Interviewer: The target is a PIN domain-containing protein from Candidatus Amesbacteria: MNLVVDASVVLAVLLGEKENSKVVLTLAKAESLLSPMIIFYEVLNGLKYGVTRKRLIKEEAGEAWEKFRELGIEMIEQEGEAEAIFELACDRNISVYDAAYIVLAKKFKCQLLSLDKRLAELV

The starting nanobody, numbered sequentially along its chain, is: EVQLVESGGGLVEAGGSLRLSCVASGLRFSLFTMAWFRQVPGQEREFVSHIGWYNDSTYYADSVKGRFTISRDNAKNAMYLQMNELKPDDTAVYYCAALVLYDGPAIRPDEYDFWGQGTQVTVSS

Computed backbone of the complex, before any changes:
Amino acid sequence: MNLVVDASVVLAVLLGEKENSKVVLTLAKAESLLSPMIIFYEVLNGLKYGVTRKRLIKEEAGEAWEKFRELGIEMIEQEGEAEAIFELACDRNISVYDAAYIVLAKKFKCQLLSLDKRLAELV
Amino acid sequence: EVQLVESGGGLVEAGGSLRLSCVASGLRFSLFTMAWFRQVPGQEREFVSHIGWYNDSTYYADSVKGRFTISRDNAKNAMYLQMNELKPDDTAVYYCAALVLYDGPAIRPDEYDFWGQGTQVTVSS
């Protein structure tokens, strides 16, 4: 089955909280991991934030980035879905970035895995 | 359904070699740290070796260092254990185990998510 994952889940997994076992097993059983292309920048920004707030050092952030690359997330272009993304963002009063995840999950008729339960419920 | 299937066990004379295989299905194999454990009847499962999901980092129990070599082939969803210079004390059922997205030391059986059925290795003196 396909699974859409967002940066909140990815960062939690990469930065090593041991109590994410259910989320981690859900990731590992998916046939495909999908995300909008924005996840690339969101993960980088999350790692940068961790370094500037001294929650990790640059070497740990570099290792986490390489682990991100090994997760095998397929980053999906959504050029043809701009209208749907914009309409959902307006209708639900969420960012277009969050709406991109929801629209992608609806398109592939699959779950959105997110630590923000409100977003997962909009799918 | 997740399955781990071991093979390659058998009877061998002390000083000999065996190569164990573990083939996995129903999971994204590349995201798992893979391990070998062994068990003698009446005893708890003993850690033998693991190989990391991220960078194929390897870790060995002291009793097998230098004699055993763990490896993996993600394209074949397989992990291997090359066992050289076998001793009677290596006689046990060998189990394949999988632990998702963890690359630290994991030497306790209760840390692992999935297990195979085991393959018998018997080393005669």

Designer: All structures and outcomes here are computed from predictions of the binding interface, not measured.

Interviewer: How does the nanobody fare with R28H/V100Q/D103E/F114Y?

Designer: It comes out behind the starting design, our reference, in the prediction. Neither is placed reliably on the target, so contacts cannot explain these CDR1 and CDR3 changes.

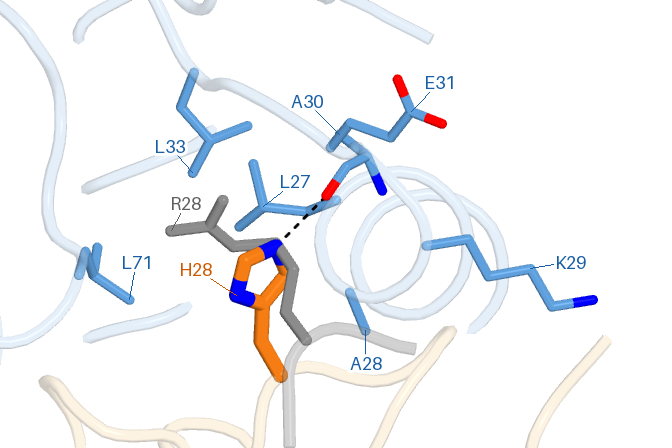
R28H near target A28, A30 and L71, with the old side chain gray, the new one orange and target residues blue. Each close-up shows one of several predicted models, with close polar atoms joined by dashes; some don't hold up in repeat predictions, and the text doesn't count them.

Interviewer: What about L27W/R28F in CDR1?

Designer: This aromatic pair underperforms in silico. The binding geometry remains uncertain, and the start stays the reference.

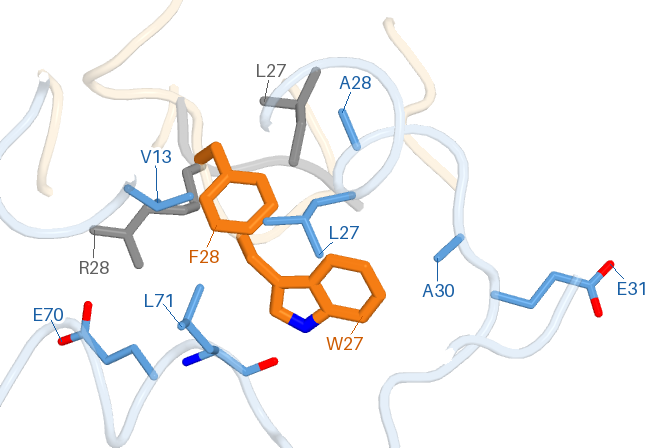
L27W/R28F near target A28 and L71, with the old binder laid onto the new pose.

Interviewer: And S30M/L101Q?

Designer: That comes out far ahead in the prediction and becomes the reference. A defined pose appears: M30 in CDR1 rests against target K67, E70 and L71, while Q101 in CDR3 hydrogen-bonds to the backbone of target V13 and touches V24. Flexible, nonpolar methionine plausibly suits the leucine and the hydrocarbon stems of its charged neighbors, though the credit cannot be divided between the mutations.

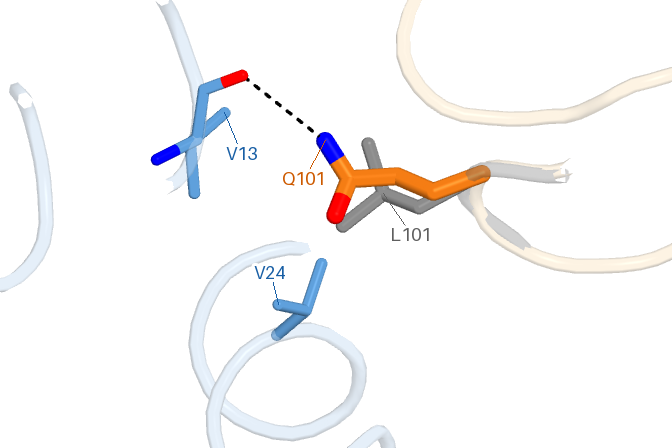
L101Q near target V13 and V24, with the old binder superimposed on the new pose.

Interviewer: What does R28F/V100W do?

Designer: It is computed to be strongly unfavorable, with no reliable pose. In the reference, R28 lies against target A28 and L33, pairs backbones with A28, and hydrogen-bonds to the backbones of A30 and L71. V100 in CDR3 meets target V24 and L25. Lost hydrogen bonds or crowding by tryptophan could be responsible.

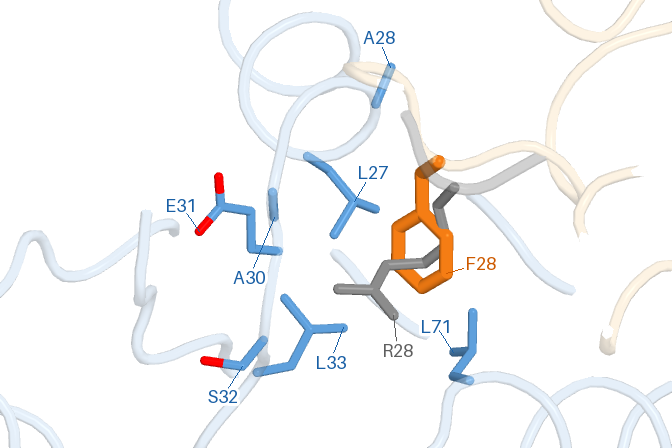
R28F beside target A28, A30, L33 and L71.

Interviewer: And Q101Y alone?

Designer: It is expected to be a weaker binder. Tyrosine keeps touching target V24 but trades the hydrogen bond to V13 for bonds to the G16 and E17 backbones. Elsewhere, binder L31 and W53 gain contacts, while V2 loses target K29. The smaller glutamine may simply fit better, despite tyrosine's new contacts.

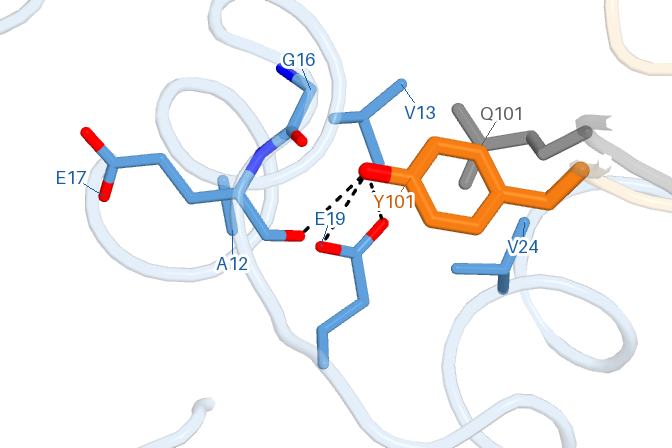
Q101Y beside target V13, G16, E17 and V24.

Interviewer: How about R28N/Y54D?

Designer: It falls far behind in the prediction, and its placement becomes uncertain. Asparagine probably cannot span arginine's hydrogen bonds, and aspartate removes the CDR2 ring that leans on target K67. Either loss could matter.

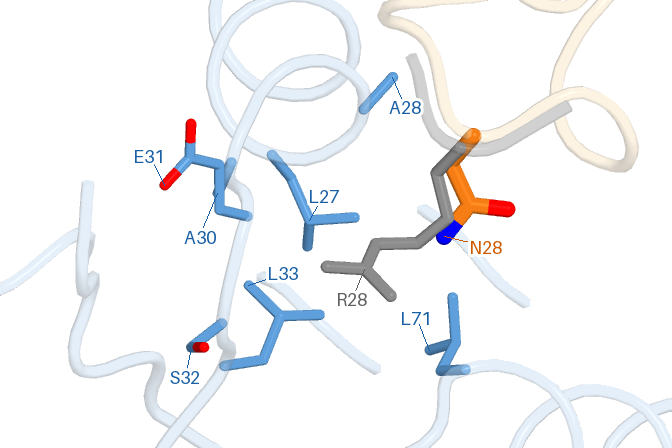
R28N near target A28, A30, L33 and L71.

Interviewer: What happens with Y54F/P105E?

Designer: This candidate outperforms in silico and is the new reference. Y54 has a backbone hydrogen bond to target K67; F54 loses it but spreads its packing along the helix to E63 and A64 as well as K67. Position 105 in CDR3 makes no lasting contact before or after, although an indirect contribution remains possible.

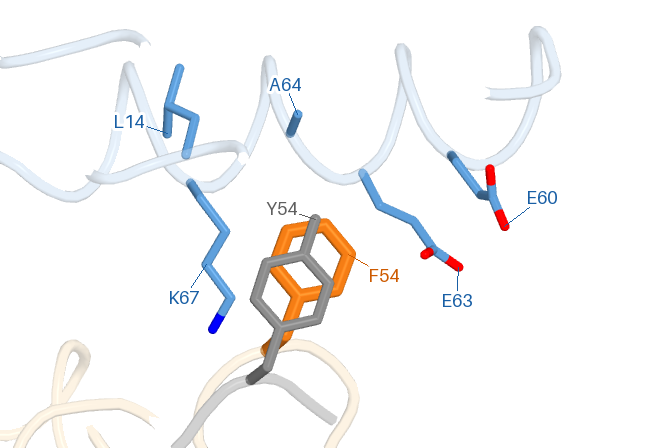
Y54F beside target E63, A64 and K67.

Interviewer: And V100L?

Designer: It is computed to be favorable and carries forward. Leucine keeps valine's contacts with target V24 and L25 and also reaches S21. Covering more of that helix seems to outweigh losing binder F32's contact with target L25 and R28's hydrogen bond to target L27.

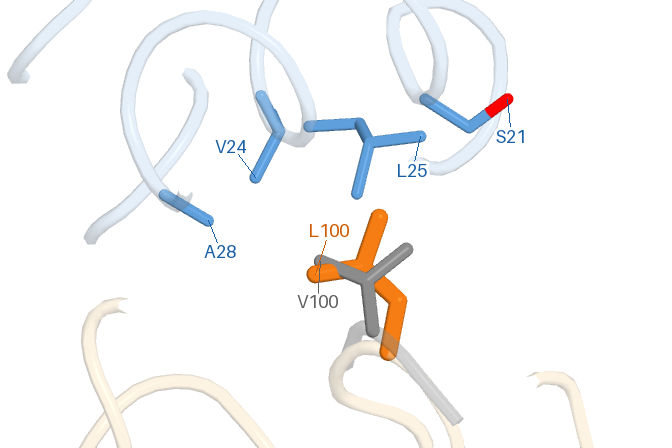
V100L beside target S21, V24 and L25.

Interviewer: Where does R28F/F114I land?

Designer: Far behind in the prediction. F28 still packs and pairs backbones with target A28, but its ring cannot donate arginine's hydrogen bonds to A30 and L71. In CDR3, I114 gives up phenylalanine's contact with target L25, while binder L31 loses target L71 and L100 loses S21. Both mutations may contribute.

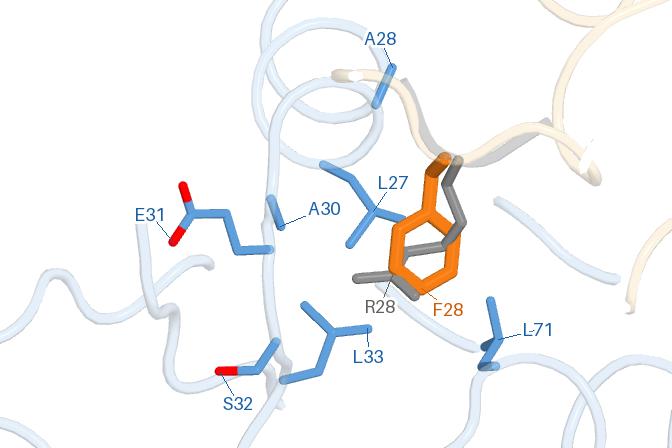
R28F among target A28, A30, L33 and L71.

Interviewer: What about M30Q/F114Y?

Designer: It underperforms the reference in silico. Q30 still touches target E70 and L71 but replaces packing against K67 with a hydrogen bond to its backbone. Binder F54 also loses K67, and Y114 only grazes target L25 and K29. Added polarity may suit these spots poorly, even though R28 gains contact with target L27.

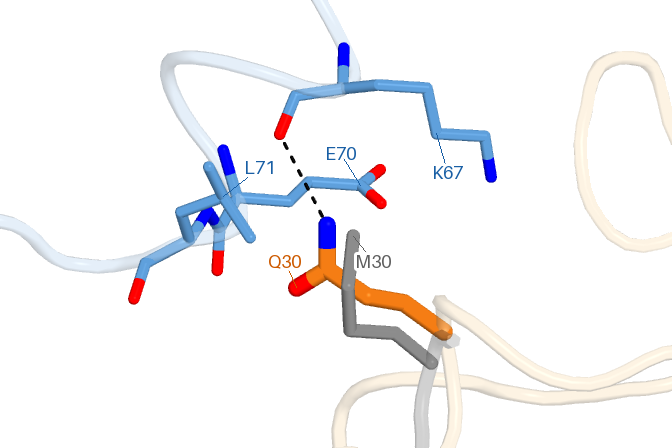
M30Q beside target K67, E70 and L71.

Interviewer: And R28L by itself?

Designer: It is computed to be unfavorable. Leucine sits against target L27 and A28 and keeps the backbone pairing, but loses the bonds to A30 and L71 and the contact with L33. Binder L31 and L100 also shed contacts. This isolated change suggests that nonpolar packing cannot replace arginine's reach and hydrogen bonding.

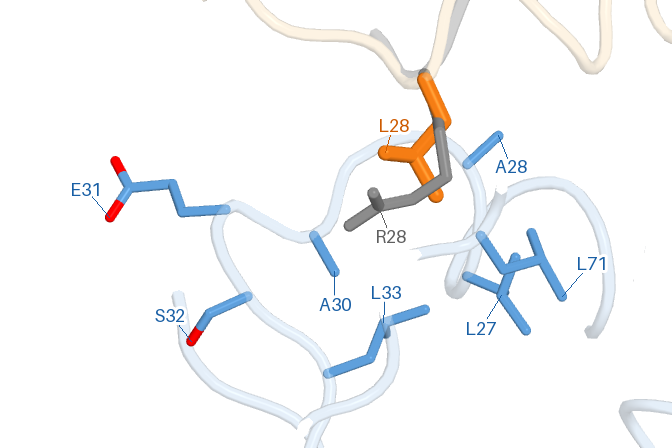
R28L near target L27, A28, A30 and L71.

Interviewer: How does L27V/M30Y compare?

Designer: It is expected to be a much weaker binder. V27 sits more closely on target A28, and Y30 hydrogen-bonds to and touches L71, but methionine's contacts with K67 and E70 vanish. Despite some gains elsewhere, framework N74 loses its bond to target E70, and binder L31 leaves L71. The rigid ring may disturb its neighbors, though it is not tested alone.

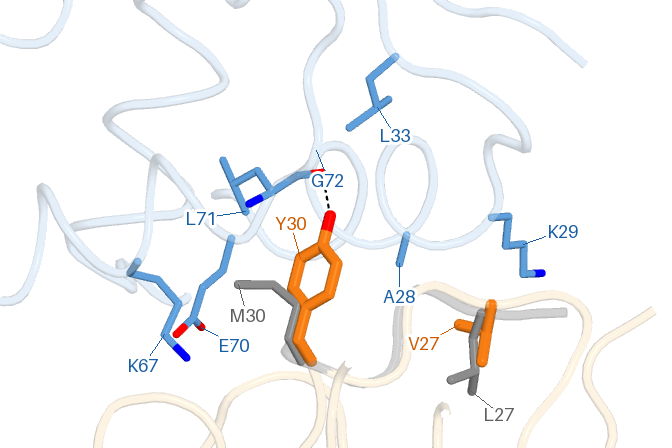
L27V/M30Y near target A28, K67, E70 and L71.

Interviewer: What of F54Y/D56G/A106P/D113N?

Designer: It comes out ahead in the prediction and becomes the reference. Y54 regains its backbone hydrogen bond to target K67 while leaving E63 and A64. The other mutated positions make no stable contact, yet binder V2, L31 and F32 pick up target K29, V13 and L25, respectively. Altered loop shape or reduced negative charge might help, so this does not establish that tyrosine beats phenylalanine.

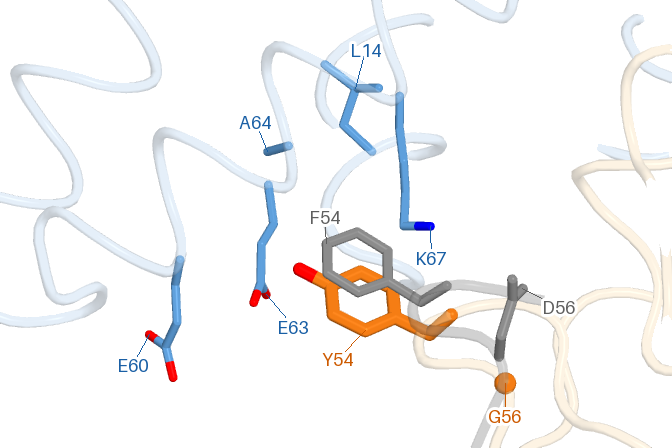
F54Y/D56G with target E63, A64 and K67.

Interviewer: And M30K/W53F?

Designer: It underperforms badly in silico, with no dependable pose. Lysine puts a positive charge where methionine meets target K67, which could repel it. Phenylalanine also shrinks a CDR2 ring that brushes target V13, L14, G16 and K67, so the cause is unresolved.

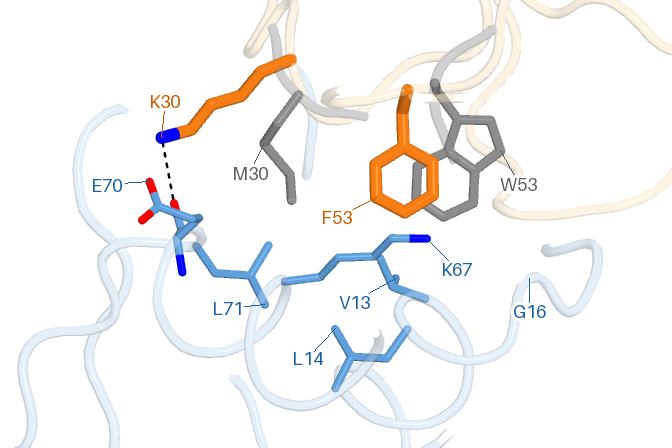
M30K/W53F near target V13, L14, K67 and L71.

Interviewer: What does R28D do?

Designer: It is computed to be highly unfavorable, and this mutation alone leaves the pose uncertain. Short, negative aspartate cannot donate hydrogen bonds to backbone carbonyls, as arginine presumably does at target L27, A30 and L71.

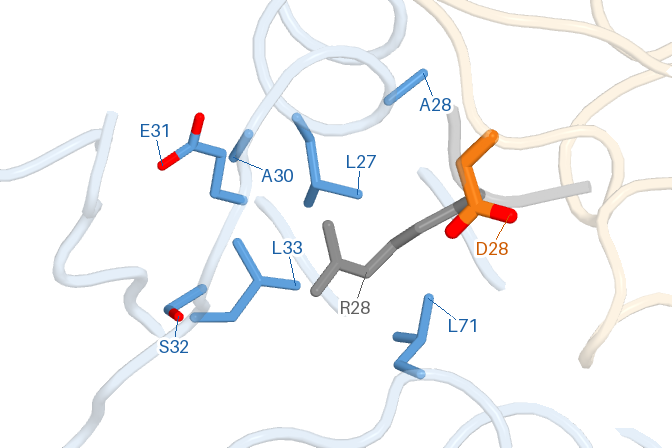
R28D near target L27, A30 and L71.

Interviewer: How about M30S/Y54F?

Designer: It comes out far behind in the prediction. Serine only skims target K67 and E70 and loses L71, F54 shifts from K67 to E63, and binder V2 loses target K29. Because F54 appears in an earlier favorable candidate, losing methionine is the likelier cause, though that is an inference.

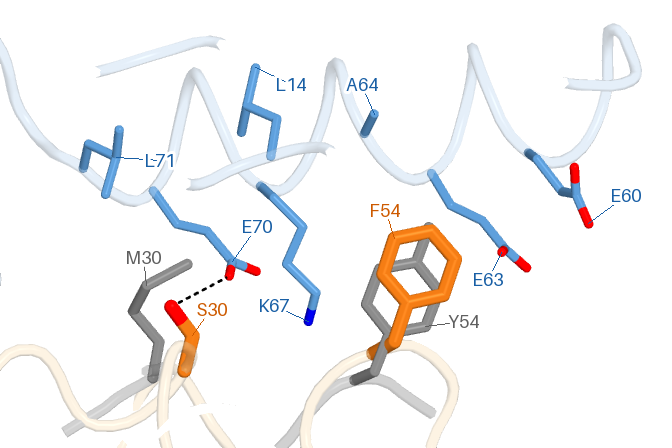
M30S/Y54F near target E63, K67, E70 and L71.

Interviewer: And R28D/Q101S?

Designer: A far weaker binder is expected, with no trustworthy placement. Serine may be too short for glutamine's bond to target V13, but R28D already does comparable damage alone, which obscures serine's effect.

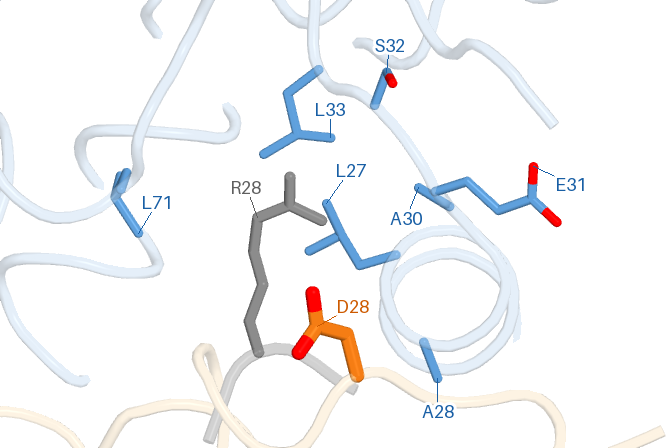
R28D with target A28, A30, L33 and L71.

Interviewer: What happens with Y54K?

Designer: It comes out about level in the prediction, so the reference stays. Lysine keeps the backbone hydrogen bond to target K67 without tyrosine's packing, suggesting that the ring is dispensable here.

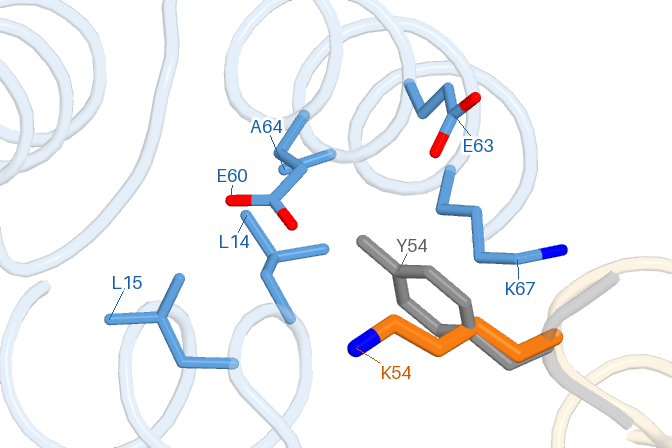
Y54K beside target E63, A64 and K67.

Interviewer: Which design is best overall?

Designer: The one carrying S30M/D56G/V100L/L101Q/P105E/A106P/D113N, which is predicted to be far ahead of the start and has a confidently modelled interface: EVQLVESGGGLVEAGGSLRLSCVASGLRFMLFTMAWFRQVPGQEREFVSHIGWYNGSTYYADSVKGRFTISRDNAKNAMYLQMNELKPDDTAVYYCAALLQYDGEPIRPDEYNFWGQGTQVTVSS

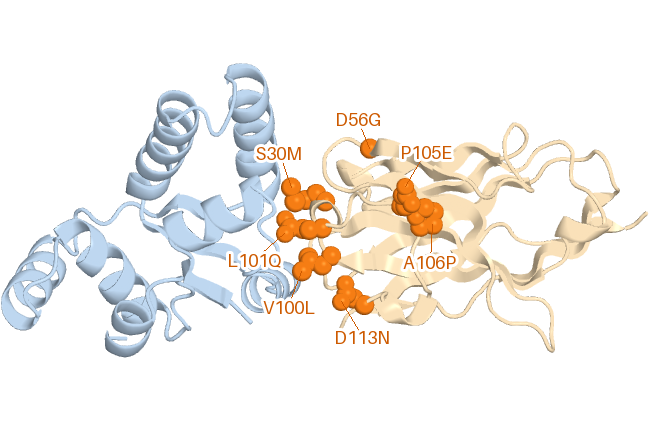
The final complex, with the target pale blue, the binder pale orange and side chains that differ from the start as orange spheres.

Interviewer: What does this target want from a binder?

Designer: In CDR1, the predictions favor arginine at 28, hydrogen-bonding to the target backbone at L27, A30 and L71, and flexible, nonpolar methionine at 30 against K67, E70 and L71. In CDR3, they favor leucine at 100 along target S21, V24 and L25, glutamine at 101 for the V13 backbone, and probably phenylalanine at 114. Binder V2, L31, F32 and N74 add contacts but are never varied, while position 54 tolerates tyrosine, phenylalanine or lysine.

The predictions argue against replacing R28, especially with an acid, and against tyrosine at 101. Small, polar, charged or aromatic residues at 30 also look unfavorable, although that evidence comes only from combined mutations.